# Interface mutations in a minibinder against a CheX-like domain

The binder covered a largely hydrophobic strand, an adjoining loop and the C-terminal region of a chemotaxis phosphatase CheX-like domain-containing protein from Cohnella. All structures and binding effects described here were computed, not measured.

Target sequence: MKQKQASFFSELKRSAEQNILKLGIPAKKTFRVPDREKNLDDYTSFVQVSGAIQGGVIFTVESGLALALAQSYILDPVTPEEAKSYAVEVVAELSNVICGNALTDKAPHPIYLGNPLLFVAQQAEIRTRSAKPLTQYFNTDNGSFQIMFIPMEQESELATIMNTKSE

Starting binder, 81 residues: MKKKRKKIKLFFGSKKNKKSLSINLEIAKNILKSASKKMSEEEIDKVIEKIKKLFEKSHSMIIVELYLTDDGVKITVRPLK

Here is the predicted structure of the unmutated complex.
Amino acid sequence: MKQKQASFFSELKRSAEQNILKLGIPAKKTFRVPDREKNLDDYTSFVQVSGAIQGGVIFTVESGLALALAQSYILDPVTPEEAKSYAVEVVAELSNVICGNALTDKAPHPIYLGNPLLFVAQQAEIRTRSAKPLTQYFNTDNGSFQIMFIPMEQESELATIMNTKSE
Amino acid sequence: MKKKRKKIKLFFGSKKNKKSLSINLEIAKNILKSASKKMSEEEIDKVIEKIKKLFEKSHSMIIVELYLTDDGVKITVRPLK
Repeated sequence: MKQKQASFFSELKRSAEQNILKLGIPAKKTFRVPDREKNLDDYTSFVQVSGAIQGGVIFTVESGLALALAQSYILDPVTPEEAKSYAVEVVAELSNVICGNALTDKAPHPIYLGNPLLFVAQQAEIRTRSAKPLTQYFNTDNGSFQIMFIPMEQESELATIMNTKSE
Repeated sequence: MKKKRKKIKLFFGSKKNKKSLSINLEIAKNILKSASKKMSEEEIDKVIEKIKKLFEKSHSMIIVELYLTDDGVKITVRPLK
């Protein structure tokens, strides 16, 4: 079970790095202090994973990088305001592509990917009680992003993993 | 002590996986509850039902925008296409 999770996450990390590079933005893996791995950036995508493994993929992106990704993804020149309005679609589409391209011969089989849910909020975090997320942080010249896999067997716990701090 | 107003956008994919949609709606419900103490459970349920109805009628991504103000919460729900 943990070996299948690690194999999938290895392919997921490679896919994330490669797909961001295809948009002309080189990324470097970084280490973060583990007690800060719960924090999400401004743009966060969630994709449910089922089949050989169970859980969720989180792709979370700082605002500056999300805008840069949107500008690179869109073929026509756009204003910063237009890029901001498209940034959510681009992050959602990248999460789809990243997850899909992670399904290589080296990944466990079968894996089914759910509909993406993207949320844009400040002070977002994840809260899990049972499983430690697999996580990798990346830096770019435009900002950072994080890719995660959160293994979860119970759908009720999965439904409560993402929160935003209020008041 | 500064209180900052929050804007939250939720965006749902259009793949029509019923199980995945159900999970995403429960996640969205939890996000809305955590974002604002001013929204009642009934108000949140109404938002969730509107999202469901849009998925039944439309095959596009759905945008929910939440604006937390001093007077309450403003919500818009529309397809993104």

The binder's first strand paired with the target strand, K9 and F11 making backbone hydrogen bonds to target V120 and L118. Its first helix presented I23, I27, I31 and S34 to the neighbouring surface. All mutations were in the binder.

## 1. L10F and F11V

With L10F and F11V, recognition of the target was predicted to stay about the same. In the binder strand, F10 kept contact with target F119 and added L117. The smaller V11 preserved both the packing against target V88 and L118 and the backbone bond to L118, although binder N17 lost its hydrogen bond to target N115. The starting design was retained.

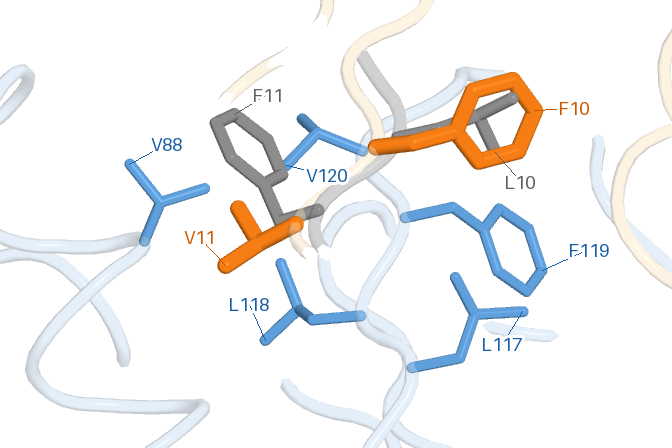
L10F and F11V, with old side chains in gray, new ones in orange, and target V88 and L117 to V120 in blue. Each close-up shows one of several predicted models, with close polar atoms joined by dashes; the description keeps to bonds found in a majority of the models.

## 2. K9E and E26L

The K9E/E26L mutant's predicted grip was looser than before. Strand residue E9 kept its backbone bond to target V120 but stopped packing against it, while L26 in the helix settled against target A159. Binder S34 gained a hydrogen bond to target T164, but binder K6 and S20 lost interactions with target K165 and N115. Neither mutation could be singled out, and the pair was dropped.

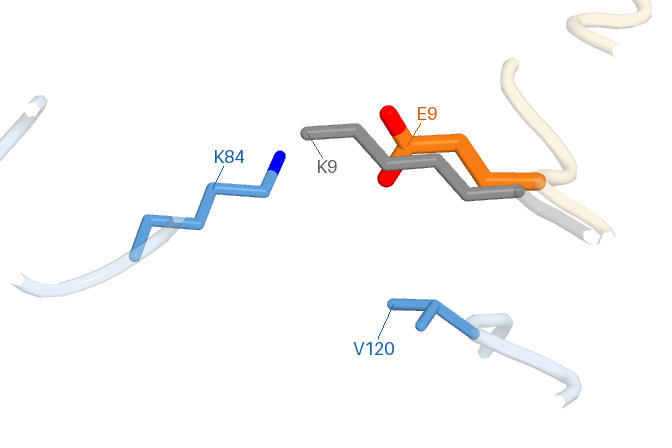
K9E beside target K84 and V120.

## 3. L10I, F12Y and K19I

This mutant was predicted to bind far less tightly than the best design so far and was discarded. Strand residues L10 and F12 had rested on target F119 and L117, and loop residue K19 had formed a salt bridge with target E155. The mutations removed that positive charge and added a hydroxyl near a hydrophobic contact, but no reliable complex emerged to show which change mattered.

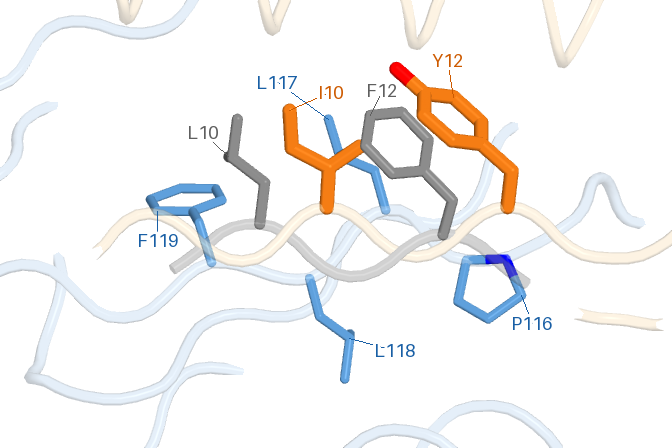
L10I and F12Y with target P116, L117, L118 and F119.

## 4. I8F and N30Q

Predicted recognition deteriorated with I8F and N30Q. The larger F8 extended the strand's contact from target A121 to F119 and T164 as well. In the helix, Q30 lay against target A159, which N30 had only grazed. The added packing did not explain the decline, and neither mutation was kept.

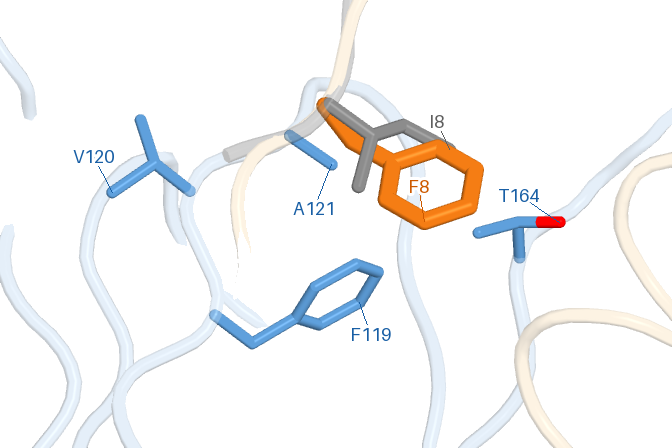
I8F among target F119, V120, A121 and T164.

## 5. K9P, E26Y and S34L

This mutant's modelled grip was far looser, and it was rejected with no dependable binding geometry. Proline lacks an amide hydrogen and suits strands poorly, so P9 may have disrupted pairing with target V120. In the helix, leucine replaced the small serine that had hydrogen-bonded to target T164, and bulky tyrosine replaced a glutamate that had skimmed target A159. Any of these could have contributed.

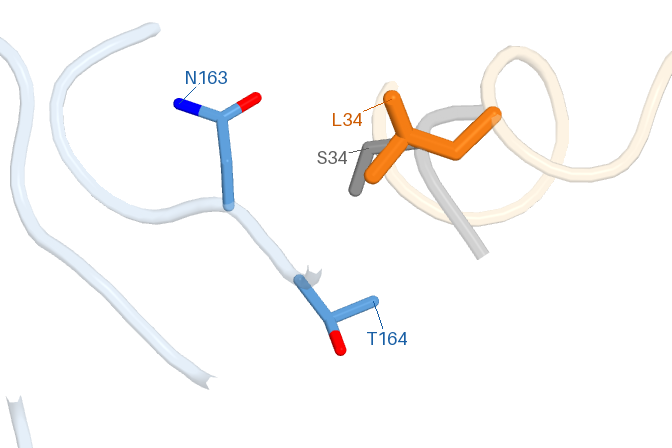
S34L overlaid on the earlier design's pose, with target N163 and T164.

## 6. K9R, K19Q and A35E

Computed binding was far weaker for this mutant than for the best design so far, which stood. R9 conserved the charge beside target V120, whereas Q19 removed the charge paired with target E155. E35 introduced an acid where a small helical alanine had lain near target T164 and S166. The binder could not be placed reliably, leaving the cause unresolved.

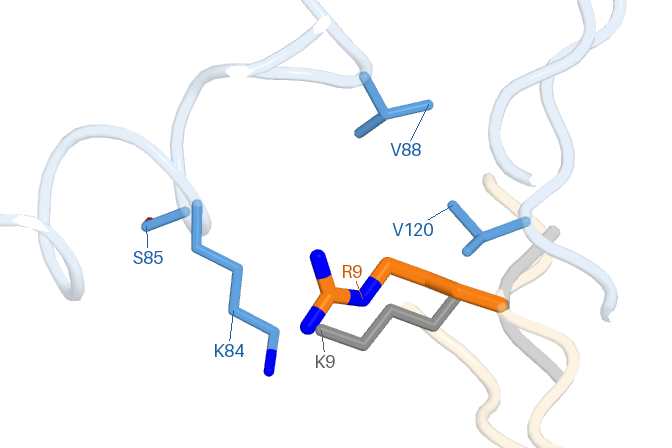
K9R near target K84, S85, V88 and V120.

## 7. K15L and I27E

With K15L and I27E, recognition was predicted to deteriorate sharply, and both were dropped. Loop residue K15 had only brushed target N115, but helix residue I27 had sat among target F46, L117, A159 and M162. Burying a carboxylate in that hydrophobic patch was the likelier problem, though no trustworthy complex was available to confirm it.

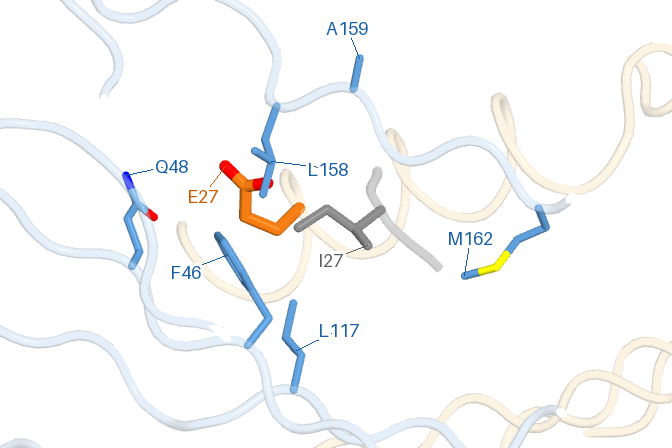
I27E amid target F46, Q48, L117, L158, A159 and M162.

## 8. K15P and E26V

The K15P/E26V mutant's expected grip was much looser, and it was set aside without a well-defined complex. The original residues had made only glancing contact with target N115 and A159, so lost contacts offered little explanation. Proline may have constrained the binder loop, or β-branched valine may have destabilized the helix.

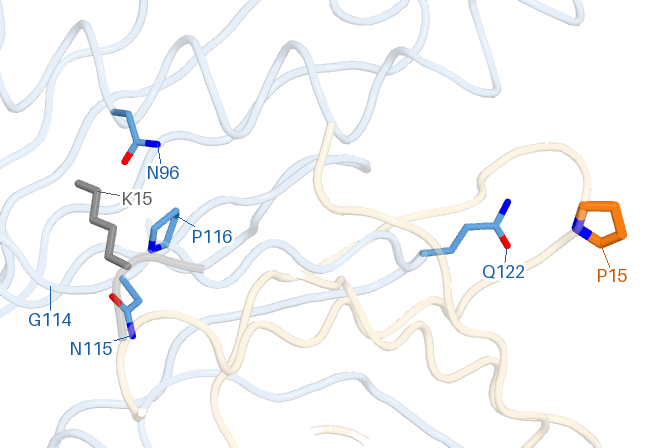
K15P overlaid on the earlier design's pose, with target G114, N115 and P116.

## 9. L10I, E26A and S34A

This mutant was predicted to bind much less tightly than the best design so far and was not retained. I10 altered the shape of the side chain facing target F119, A26 removed an acid near target A159, and A34 removed the hydroxyl beside target T164. Losing a hydrogen bond there was one plausible cost, but the binder's placement was too uncertain to tell.

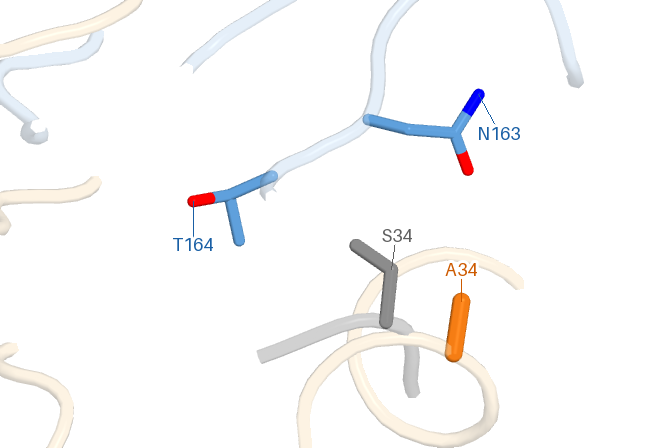
S34A overlaid on the earlier design's pose, beside target N163 and T164.

## 10. K7Q and I27A

Predicted recognition fell steeply with K7Q and I27A, and the pair was rejected. No convincing complex formed. Strand residue K7 had scarcely reached target V120 and A121, which made I27A the stronger suspect: alanine would fill little of the space between target F46, L117, A159 and M162.

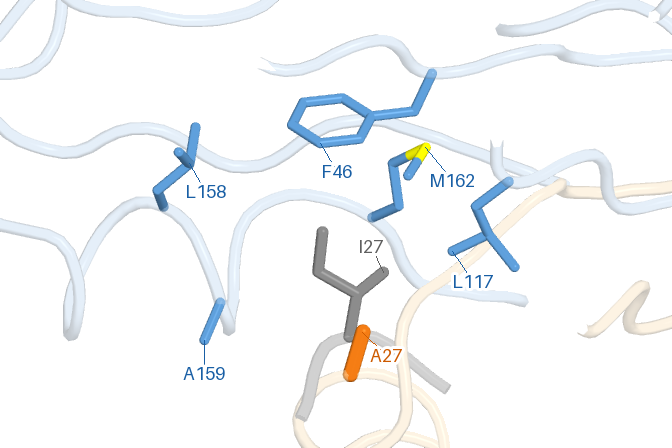
I27A overlaid on the earlier design's pose, with target F46, L117, L158, A159 and M162.

## 11. K6T, E26M and I27L

This mutant's computed grip was far looser, so the starting design again stood. Binder K6 had hydrogen-bonded to the backbone of target K165, while E26 had been peripheral. L27 kept the hydrophobicity of isoleucine but moved its branch point, suggesting that shape might matter near target F46 and L117. With simultaneous changes and no settled complex, that inference remained tentative.

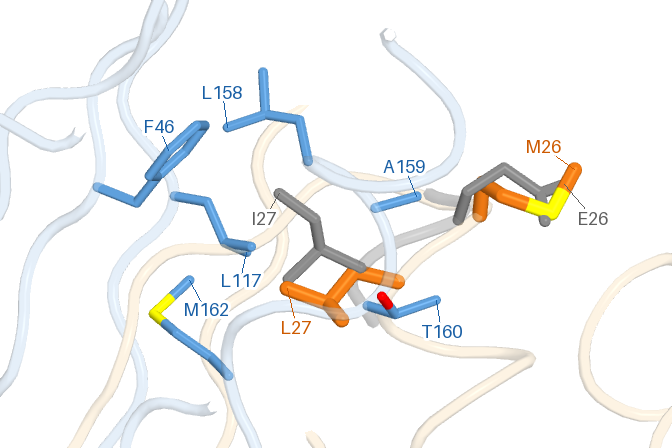
I27L and E26M overlaid on the earlier design's pose, near target F46, L117, A159 and M162.

## 12. I8L, F11Y and I31V

This mutant was expected to bind less tightly than the best design so far and was dropped. L8 lost firm contact with target A121. Y11 preserved the interactions with target V88 and L118, V31 still met target F119, and binder M61 gained contact with target A92. Poorer packing by L8 or the smaller V31 may have contributed.

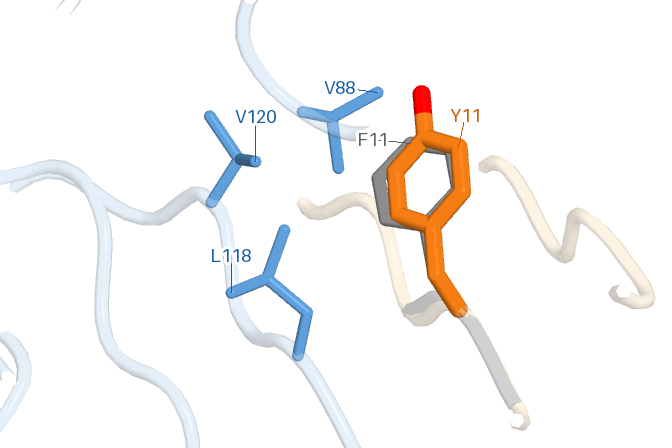
F11Y against target V88, L118 and V120.

## 13. K9E and S20D

With K9E and S20D, predicted recognition improved, and this mutant became the best design so far. E9 kept only the backbone bond to target V120. Loop residue D20 gave up serine's packing against target G114 and N115 and its hydrogen bond to N115, and binder K6, G13 and N17 also lost hydrogen bonds to the target.

In exchange, binder I8, I23 and N30 gained packing against target F119, L158 and T160, respectively. Releasing the loop may have let the strand and helix seat better. Because K9E also appeared in mutant 2, the difference between those outcomes lay with its partners, S20D and E26L.

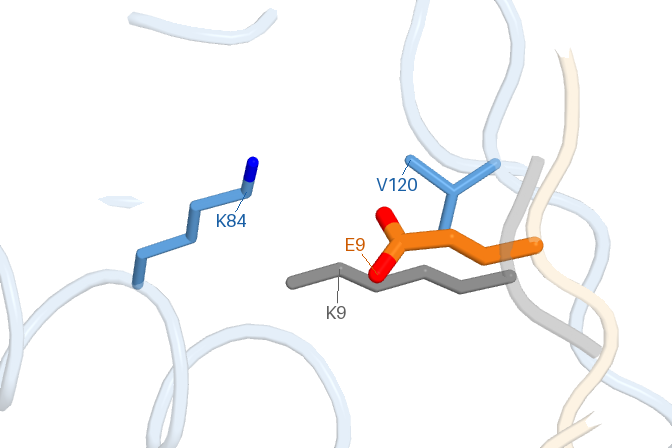
K9E with target K84 and V120.

## 14. K16T and N30H

The K16T/N30H mutant's predicted grip was far looser than that of the K9E/S20D design, which was retained. T16 in the loop only grazed target N115, while H30 in the helix traded contact with target T160 for M162. The binder shifted, separating its I8, I27 and I31 from target F119, A159 and M162, respectively. The bulkier histidine may have displaced the helix, and a new hydrogen bond from binder S34 to target E125 apparently did not compensate.

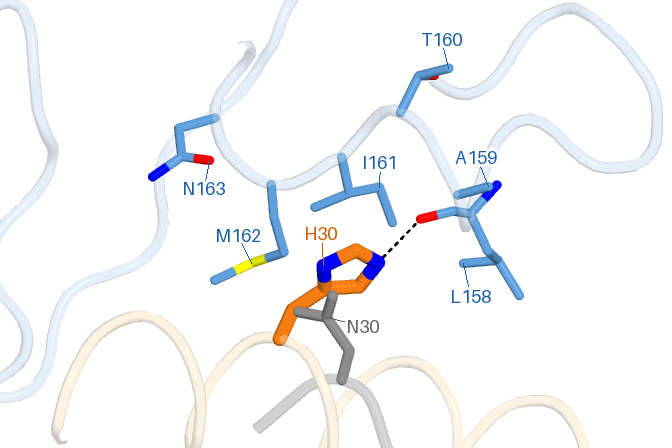
N30H alongside target L158 to N163.

## 15. L10I, I31L and S34T

This mutant was predicted to bind more tightly than the best design so far, and all three mutations were carried forward. I10 reached target L117 as well as F119. L31 retained target F119 and M162, adding packing against N163 and a backbone hydrogen bond to T164. T34 kept the hydrogen bond to target T164 and also packed against it, consistent with threonine supplying both a hydroxyl and a methyl group.

Binder I8, I27 and A35 gained contact with target A121, M162 and T164, respectively. A closer overall fit probably explained the gain, which could not be assigned to any one mutation.

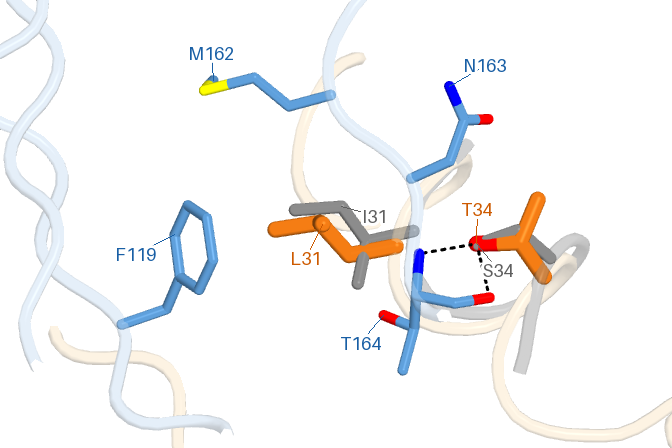
S34T and I31L with target F119, M162, N163 and T164.

## 16. F12Y and L31P

With F12Y and L31P, modelled recognition deteriorated greatly, and neither was kept. The complex became ill-defined. Proline probably disturbed the helix while removing leucine's packing against target F119, M162 and N163. However, F12Y, which faced target L117, had also accompanied the large decline in mutant 3.

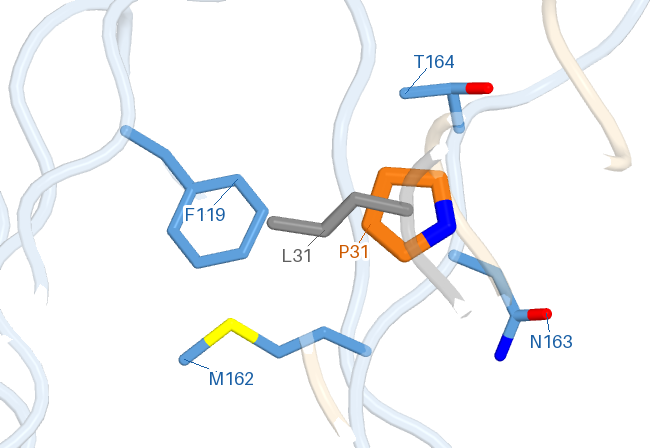
L31P near target F119, M162, N163 and T164.

## 17. I8L, K16T and I23L

This mutant's predicted grip was about as tight as before, and it was not adopted. L8 kept target F119 and exchanged A121 for T164, while T16 gained contact with target N115. L23 kept target F46 and Q48 but traded E155 and L158 for A159. Binder I10 and A35 lost packing against target F119 and T164, so gains and losses appeared to balance.

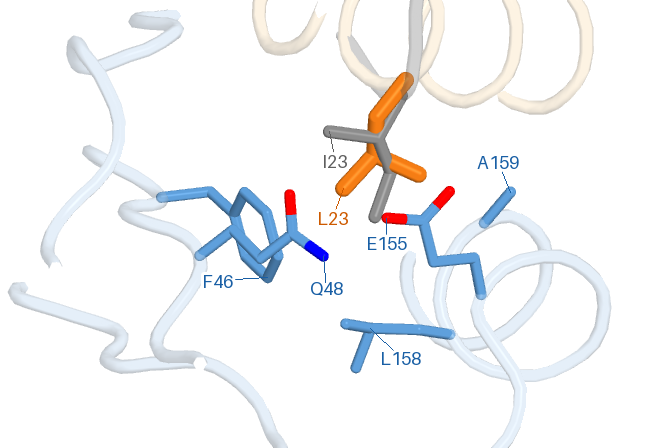
I23L among target F46, Q48, E155, L158 and A159.

## 18. R5V, F12Y and K19L

Predicted binding was far weaker than for the best design so far, and this mutant was rejected without a credible complex. V5 could not form arginine's salt bridge with target E167, and Y12 again added a hydroxyl near target L117. Binder K19 no longer had a steady target contact, so any cost of replacing it was probably indirect.

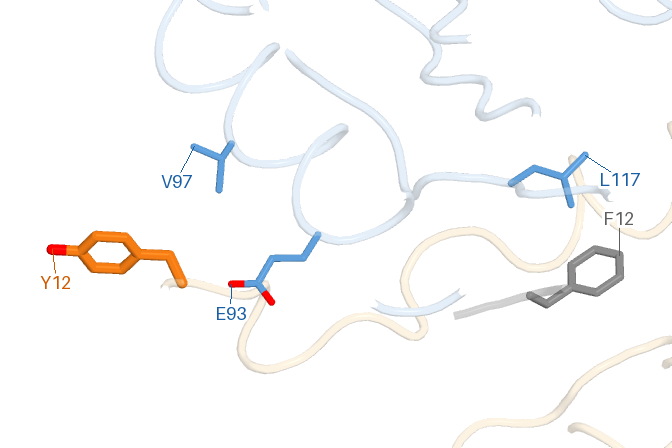
F12Y overlaid on the earlier design's pose, with target E93, V97 and L117.

## The final design and the target's preferences

The best design overall was mutant 15, carrying K9E, L10I, S20D, I31L and S34T. It was predicted to bind far better than the starting design, and its interface was modelled with confidence.

Final sequence: MKKKRKKIEIFFGSKKNKKDLSINLEIAKNLLKTASKKMSEEEIDKVIEKIKKLFEKSHSMIIVELYLTDDGVKITVRPLK

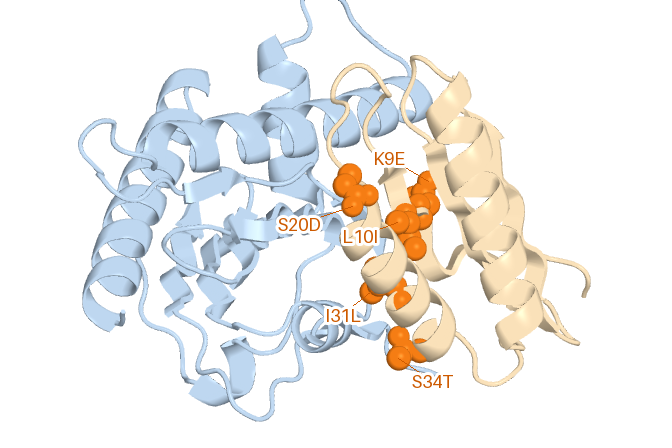
The final complex, with the target in pale blue, the binder in pale orange and side chains differing from the start as orange spheres.

The predictions favored a binder strand that paired with target V120 and L118 through positions 9 and 11. Its hydrophobic I8, I10, F11 and F12 covered target V88, L117 to F119 and A121. Complementary charges flanked this core, with binder R5 and E9 forming salt bridges to target E167 and K84 in the final model.

On the binder helix, they favored an aliphatic residue at 23 against target F46, isoleucine at 27 in the hydrophobic patch, and leucine at 31 over target F119 and M162. Compact polar binder residues, N24, N30 and T34, hydrogen-bonded to the target backbone, whereas the contacts of the preceding binder loop appeared dispensable.

The predictions disfavored mutants containing proline at binder positions 9, 15 or 31, tyrosine at 12, larger residues at 30, or replacements of K19, E26 or I27. Because every mutant combined changes, these preferences remained inferences. Overall, the models favored an intact strand and helix, with closely fitting hydrophobic side chains bordered by small hydrogen-bonding ones.